Substitutions in a nanobody against a DUF38 protein

The target is a DUF38 domain-containing protein from Caenorhabditis remanei.

Target sequence, possibly one domain of the protein: MNITHFSKITMEVETISSEDVLYLKDHLLLLTTFQSFIIDFKNTTIDYETLNGLIGPPHRIFRDDDRIWFFQMEVNHQFLEVSLKRGCLRFDLKYYIRQYR

Starting nanobody, numbered sequentially along the chain: QVQLQESGGGLVQAGGSLRLSCAASGNTSFVVLTGWYRQAPGKEREFVAGIFPKGFTLYADSVKGRFTISRDNAKNTVYLQMNSLKPEDTAVYYCAVIRRLSSTSREVYTYWGQGTQVTVSS

In silico complex, binder last:
Amino acid sequence: MNITHFSKITMEVETISSEDVLYLKDHLLLLTTFQSFIIDFKNTTIDYETLNGLIGPPHRIFRDDDRIWFFQMEVNHQFLEVSLKRGCLRFDLKYYIRQYR
Amino acid sequence: QVQLQESGGGLVQAGGSLRLSCAASGNTSFVVLTGWYRQAPGKEREFVAGIFPKGFTLYADSVKGRFTISRDNAKNTVYLQMNSLKPEDTAVYYCAVIRRLSSTSREVYTYWGQGTQVTVSS
Repeated sequence: MNITHFSKITMEVETISSEDVLYLKDHLLLLTTFQSFIIDFKNTTIDYETLNGLIGPPHRIFRDDDRIWFFQMEVNHQFLEVSLKRGCLRFDLKYYIRQYR
Repeated sequence: QVQLQESGGGLVQAGGSLRLSCAASGNTSFVVLTGWYRQAPGKEREFVAGIFPKGFTLYADSVKGRFTISRDNAKNTVYLQMNSLKPEDTAVYYCAVIRRLSSTSREVYTYWGQGTQVTVSS
């Protein structure tokens, strides 16, 4: 179980689409060298029905319309948290804090 | 299966610029990420910059705004433009290619170049 150095990686893009979210999710699930990947975007063509079809419905939707997904990683006790809010798409590598039962 | 040749390193004064090149040959199918890592003496190898096949670029916070990664697909070459260099940037810089074995494999393999020395003097 390798807890690597914390790396916060940020980028800015003009426009992000539902297909871009899928692309990034699939590529980041293969990588284990980043802790946080943050995309600031100016515009979006994300259609939530399309996005839900590509990556599944969000596990949480907040009152401010922020959305969160969780995806199992290949590495034990890790999952990828994807959060989408206005102007920001975020991918975080998370670690199970505790085992229920 | 992937061979990587870095070039462009050298000695430069603080505030100066260098451009690194990485030419790839061999099996470059199913690339996930191409990029640059660096290792200073006594430290672990750390990520510097990367580019996805789709064109998204990544930067470590320590180099964002100073370094630019770019790609020439016709030459199968990735570049790192390093501006406003600091003594802290002194390291051996390694080109890396992370690829899948096949279009459906969940396993990735990382291929490294031999490294090129960058030395920034004050």

All structures and binding effects here are computed rather than measured, and they may be mistaken.

Round 1. The starting design, our first incumbent, receives F52N, K54Y and L58K in CDR2. Its Phe52 rests against the target's Tyr23, Leu24, His27 and Leu31, Lys54 pairs with target Asp20, and Leu58 lies on target Ile9, Met11 and Phe37. Together, these substitutions in the binding region strongly disfavor predicted binding, and the incumbent stays. No reliable complex emerges. Losing a salt bridge while putting polar groups against hydrophobic surface is a plausible cause, but the effects cannot be separated.

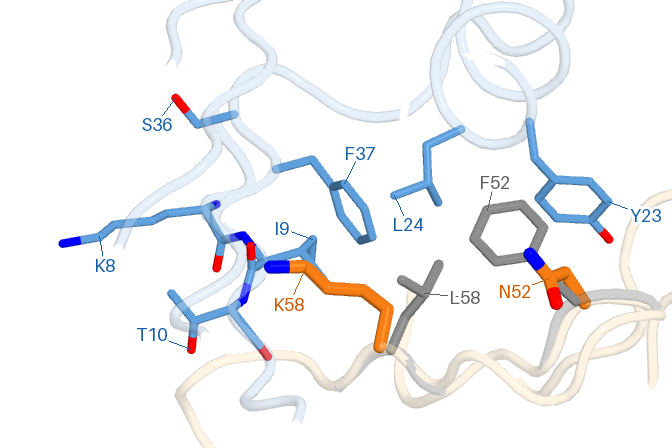
L58K and F52N laid onto the earlier pose near target Ile9, Tyr23 and Phe37, with old side chains gray, new ones orange and target residues blue. Dashes in these pictures mark polar contacts in a single prediction; only those that persist from model to model count as bonds in the text.

Round 2. K54I replaces the binder lysine that forms a salt bridge with target Asp20 and meets Tyr23 through packing and a backbone hydrogen bond. The variant is predicted to bind less readily and is dropped. Ile54 still touches Tyr23, but both polar interactions vanish. Isoleucine cannot complement an aspartate's charge, which probably explains the cost.

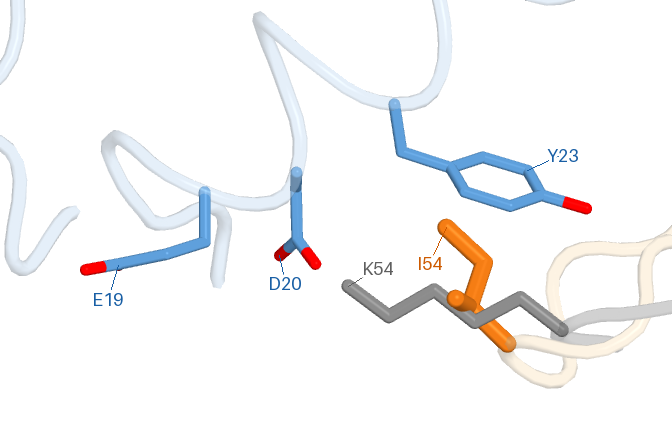
K54I beside target Glu19, Asp20 and Tyr23.

Round 3. F52T removes the binder ring that spans target Tyr23, Leu24, His27 and Leu31. Predicted binding goes down, so the incumbent stands. Thr52 reaches only Tyr23, the pose shifts, and the binder's Lys54 loses its hydrogen bond. Threonine may be too short and polar for this largely hydrophobic helical face.

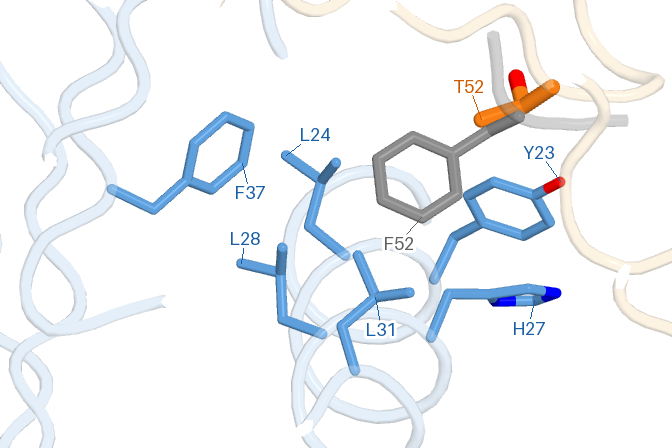
F52T with target Tyr23, Leu24, His27 and Leu31.

Round 4. Y109E changes a CDR3 tyrosine that has no stable contact with the target. It has a neutral influence on predicted binding and is not kept. Glu109 also stays clear of the target, which likely explains why the added charge is tolerated.

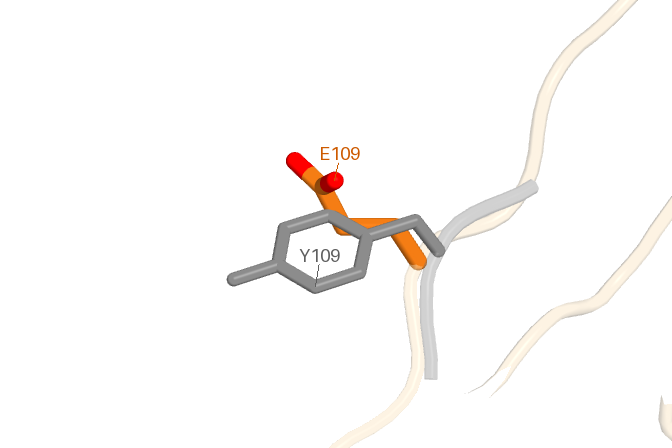
Y109E, with no target residue near enough to draw.

Round 5. F30N alters a CDR1 phenylalanine that likewise makes no lasting target contact. The binder is expected to bind about as before, and the incumbent remains. Asn30 finds no partner either, so the ring seems to add little to recognition.

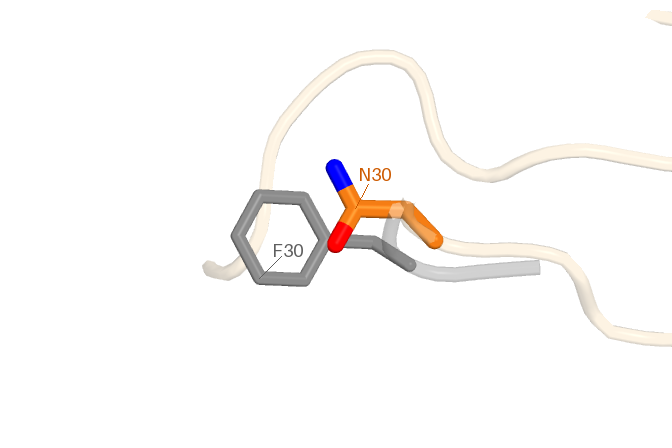
F30N, with no target residue within drawing range.

Round 6. F52L puts an aliphatic side chain in place of the binder ring lying against target Tyr23, Leu24, His27 and Leu31. Predicted binding goes up, and this variant becomes the incumbent. Leu52 holds only Tyr23, while framework Arg45 gains contact with target Met1 and hydrogen bonds to Thr4, and framework Lys64 releases target Thr10. Local contacts do not explain the gain, though leucine may let the whole binder settle more comfortably.

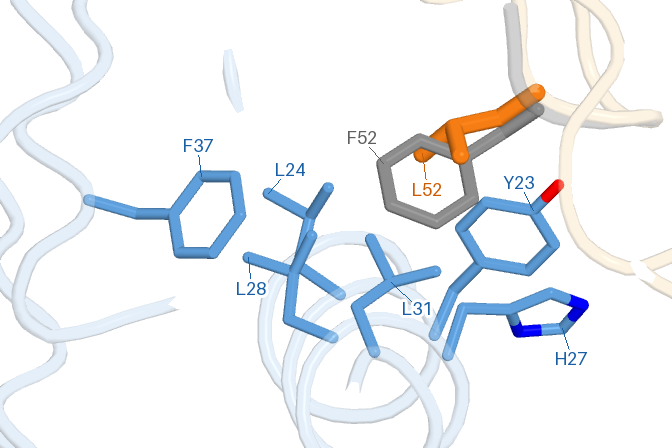
F52L among target Tyr23, Leu24, His27 and Leu31.

Round 7. L52V shortens the binder leucine that leans on target Tyr23. This substitution in the binding region disfavors predicted binding, so leucine stays. Val52 only grazes Tyr23, binder Pro53 leaves target His27, and binder Arg106 loses its salt bridge to target Glu74. Hydrophobicity alone appears insufficient without the length to reach the helix.

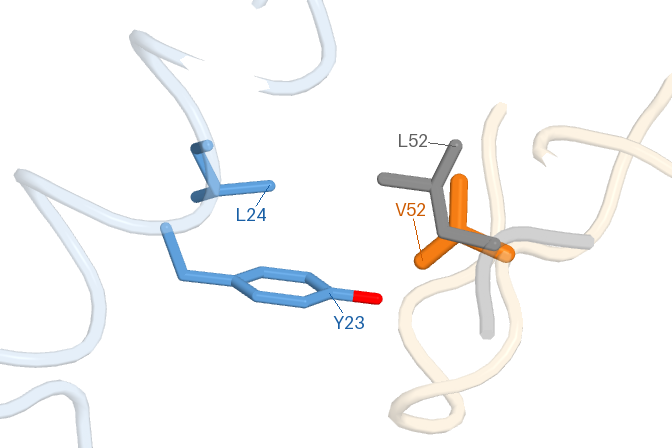
L52V near target Tyr23 and Leu24.

Round 8. S29A and L33M in CDR1 arrive with Y59W in CDR2. In the incumbent, Ser29 has no regular partner, Leu33 touches target Leu31, and Tyr59 skims target Ile9 and Thr10. The variant is predicted to bind more readily, and all three substitutions are carried forward. Ala29 remains out of contact and Met33 keeps Leu31. Trp59 lies against target Met11 and Glu12, and its backbone hydrogen-bonds to that of Thr10. Closer pairing with this target strand could be the reason, but no single substitution can be credited.

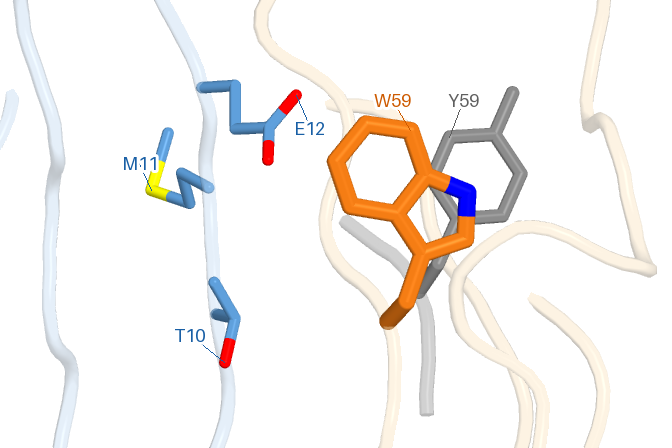
Y59W alongside target Thr10, Met11 and Glu12.

Round 9. R106H replaces a CDR3 arginine that, in this incumbent, just brushes target Leu30. Predicted binding stays put, and arginine is retained. His106 makes only glancing contact with target Leu30 and Glu74, suggesting that little depends on this position here.

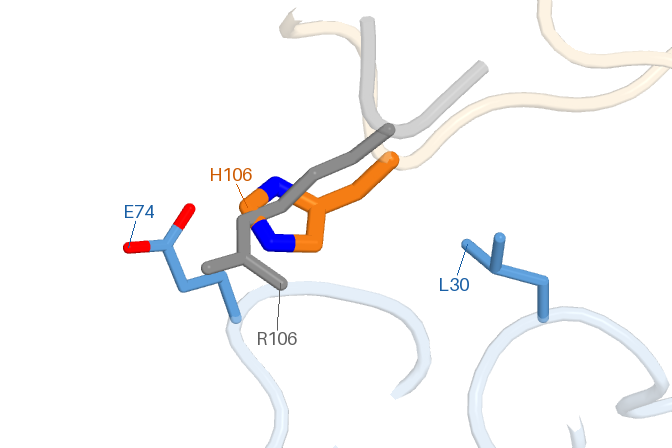
R106H near target Leu30 and Glu74.

Round 10. L52F restores the original ring where the binder's leucine meets target Tyr23. The substitution disfavors predicted binding and is discarded. Phe52 contacts target Met11, Tyr23, Leu24, His27, Leu28 and Leu31, while binder Met33 loses Leu31. Leucine has now outperformed phenylalanine in two backgrounds despite touching less. The rigid ring may crowd its neighbors, and a broader contact is evidently no guarantee of a better fit.

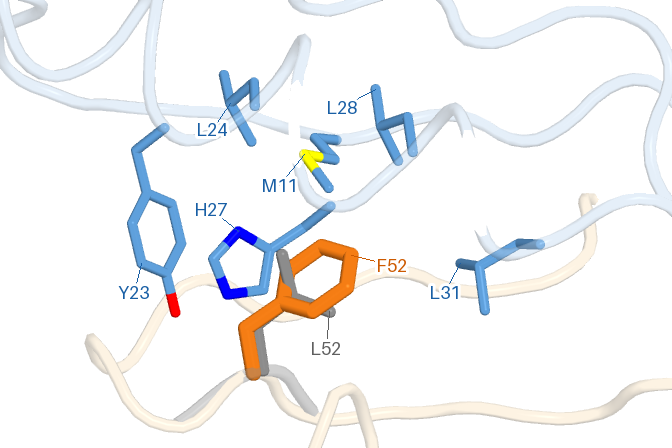
L52F surrounded by target Met11, Tyr23, Leu24, His27, Leu28 and Leu31.

Round 11. L52A trims the binder side chain resting on target Tyr23 to a methyl group. The binder is predicted to bind far less readily, and the incumbent holds. The variant cannot be placed on the target with confidence. Read alongside valine and threonine, this suggests that position 52 needs substantial hydrophobic reach.

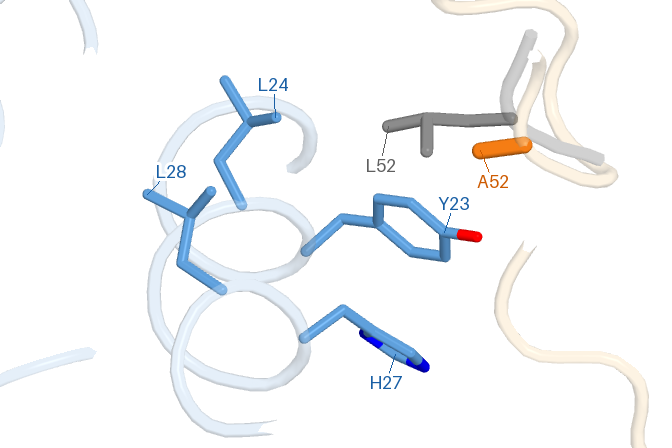
L52A with target Tyr23, Leu24, His27 and Leu28.

Round 12. L58V changes the CDR2 leucine that sits against target Ile9, Met11 and Phe37. Predicted binding goes down, so the substitution is dropped. Val58 keeps the same partners, although binder Trp112 loses target Met1. The contacts offer little explanation. Valine branches close to the backbone and may fit awkwardly beside the target strand.

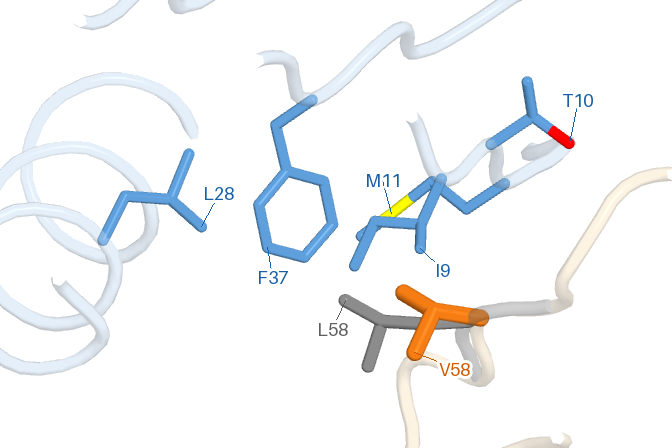
L58V near target Ile9, Met11 and Phe37.

Round 13. L52E, P53L and F56M alter CDR2 together. The binder's Leu52 touches target Tyr23, Pro53 lightly meets Tyr23 and His27, and Phe56 covers Met11, Val13, Asp20, Tyr23 and Leu24. This combination strongly disfavors predicted binding and is set aside. Glu52 hydrogen-bonds to Tyr23 and touches Leu31, Leu53 hardly reaches Tyr23, and Met56 retains only Met11. A charge on hydrophobic surface, a loop freed from proline's constraint and the missing ring could each contribute.

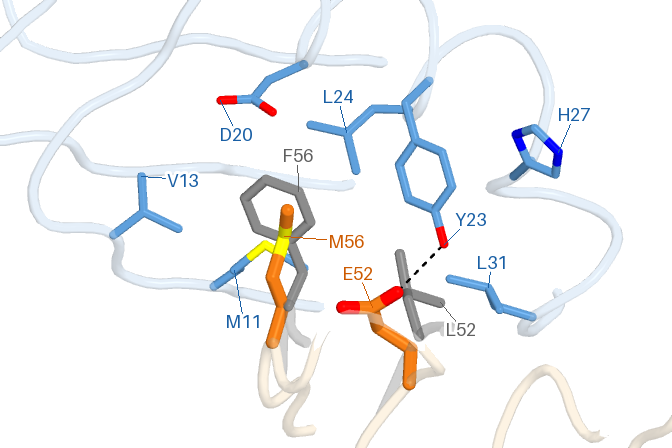
F56M and L52E with target Met11, Val13, Asp20, Tyr23, Leu24 and Leu31.

Round 14. W59N replaces the binder tryptophan that lies along target Met11 and Glu12 and pairs its backbone with Thr10. The variant is expected to bind much as before, and tryptophan stays. Asn59 gives up the packing but keeps the backbone pairing and adds further hydrogen bonding to Thr10. The large ring seems dispensable, perhaps because the main chain does much of the work.

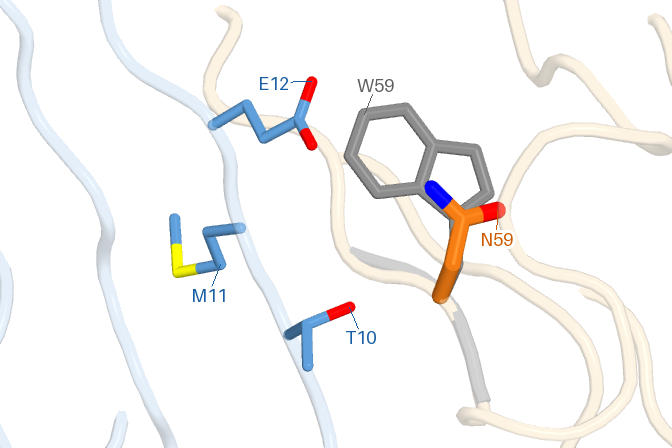
W59N beside target Thr10, Met11 and Glu12.

Round 15. M33E, F56L and I98P involve all three CDRs. The binder's Met33 and Ile98 both touch target Leu31, while Phe56 stretches from target Met11 and Val13 to Asp20, Tyr23 and Leu24. Predicted binding falls steeply, leaving the incumbent in place. No dependable binding arrangement is found. A charge beside Leu31, a smaller side chain at 56 and a proline restricting CDR3 are all possible causes.

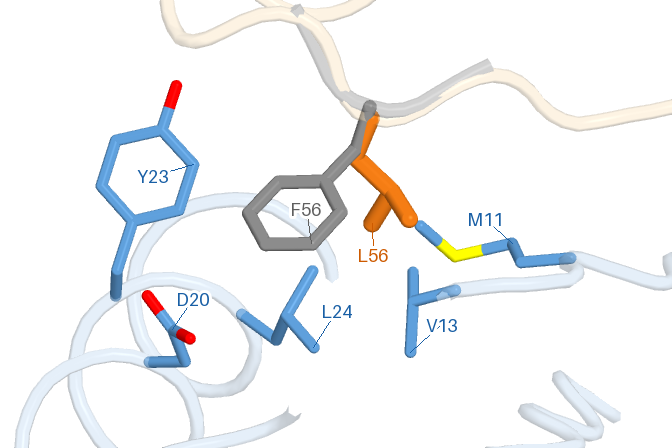
F56L laid onto the earlier pose, near target Met11, Val13, Asp20, Tyr23 and Leu24.

Round 16. L58G removes the binder side chain that contacts target Ile9, Met11 and Phe37. This substitution in the binding region favors predicted binding, giving a new incumbent. Gly58 only skims Ile9, Thr10 and Met11, but binder Met33 now reaches target Phe34, and Leu52 takes up Met11 as Phe56 lets it go. Since valine did not help, the benefit probably comes from glycine's flexibility or complete lack of a side chain, which may let neighboring residues seat better.

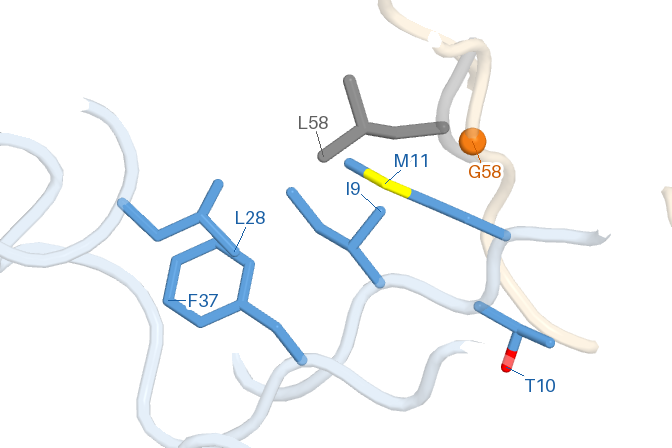
L58G with target Ile9, Thr10, Met11 and Phe37.

Round 17. G58N adds a polar side chain where the binder's glycine lightly touches target Ile9, Thr10 and Met11. The variant is predicted to bind far less readily, so glycine stays. Asn58 presses against Ile9, Met11 and Phe37, while binder Met33 and Pro53 lose target Leu31 and His27, respectively. The amide likely refills the freed space and pays for shedding water among hydrophobic groups.

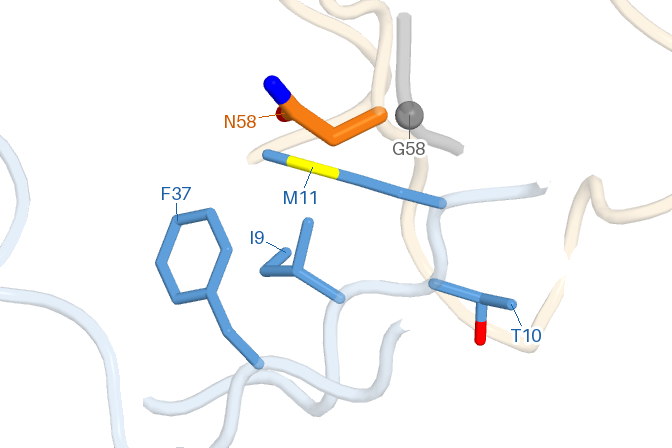
G58N against target Ile9, Thr10, Met11 and Phe37.

The best design overall comes from round 16 and carries S29A, L33M, F52L, L58G and Y59W. It is predicted to bind far better than the starting nanobody, with a confidently modelled interface.

Final sequence: QVQLQESGGGLVQAGGSLRLSCAASGNTAFVVMTGWYRQAPGKEREFVAGILPKGFTGWADSVKGRFTISRDNAKNTVYLQMNSLKPEDTAVYYCAVIRRLSSTSREVYTYWGQGTQVTVSS

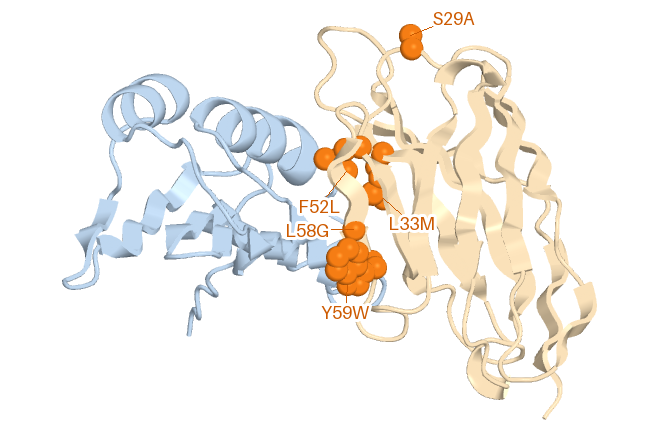
The final complex, with the target pale blue, the binder pale orange and the side chains that differ from the start as orange spheres.

For this target, the predictions favor a binder whose CDR2 bridges the strand from Ile9 to Val13 and the helix bearing Asp20, Tyr23 and Leu24. Binder position 52 does best with leucine against Tyr23 and Met11, position 54 with a positively charged lysine facing Asp20, and position 58 with glycine. Position 59 pairs its backbone with target Thr10 and accepts tryptophan or asparagine. The binder's Phe56 covers target Val13, Tyr23 and Leu24, while its hydrophobic Val32, Met33, Phe47, Ile98 and Val108 cover the patch around target Leu30, Leu31 and Phe34. These look worth preserving, though none was tested alone. Binder positions 30, 106 and 109 tolerate the substitutions tried.

The predictions argue against short side chains or phenylalanine at 52, against giving up the salt bridge at 54, and against refilling 58, especially with a polar group. They also suggest caution with charges on the hydrophobic face, and favor a well-fitting interface over one that simply touches more of the target.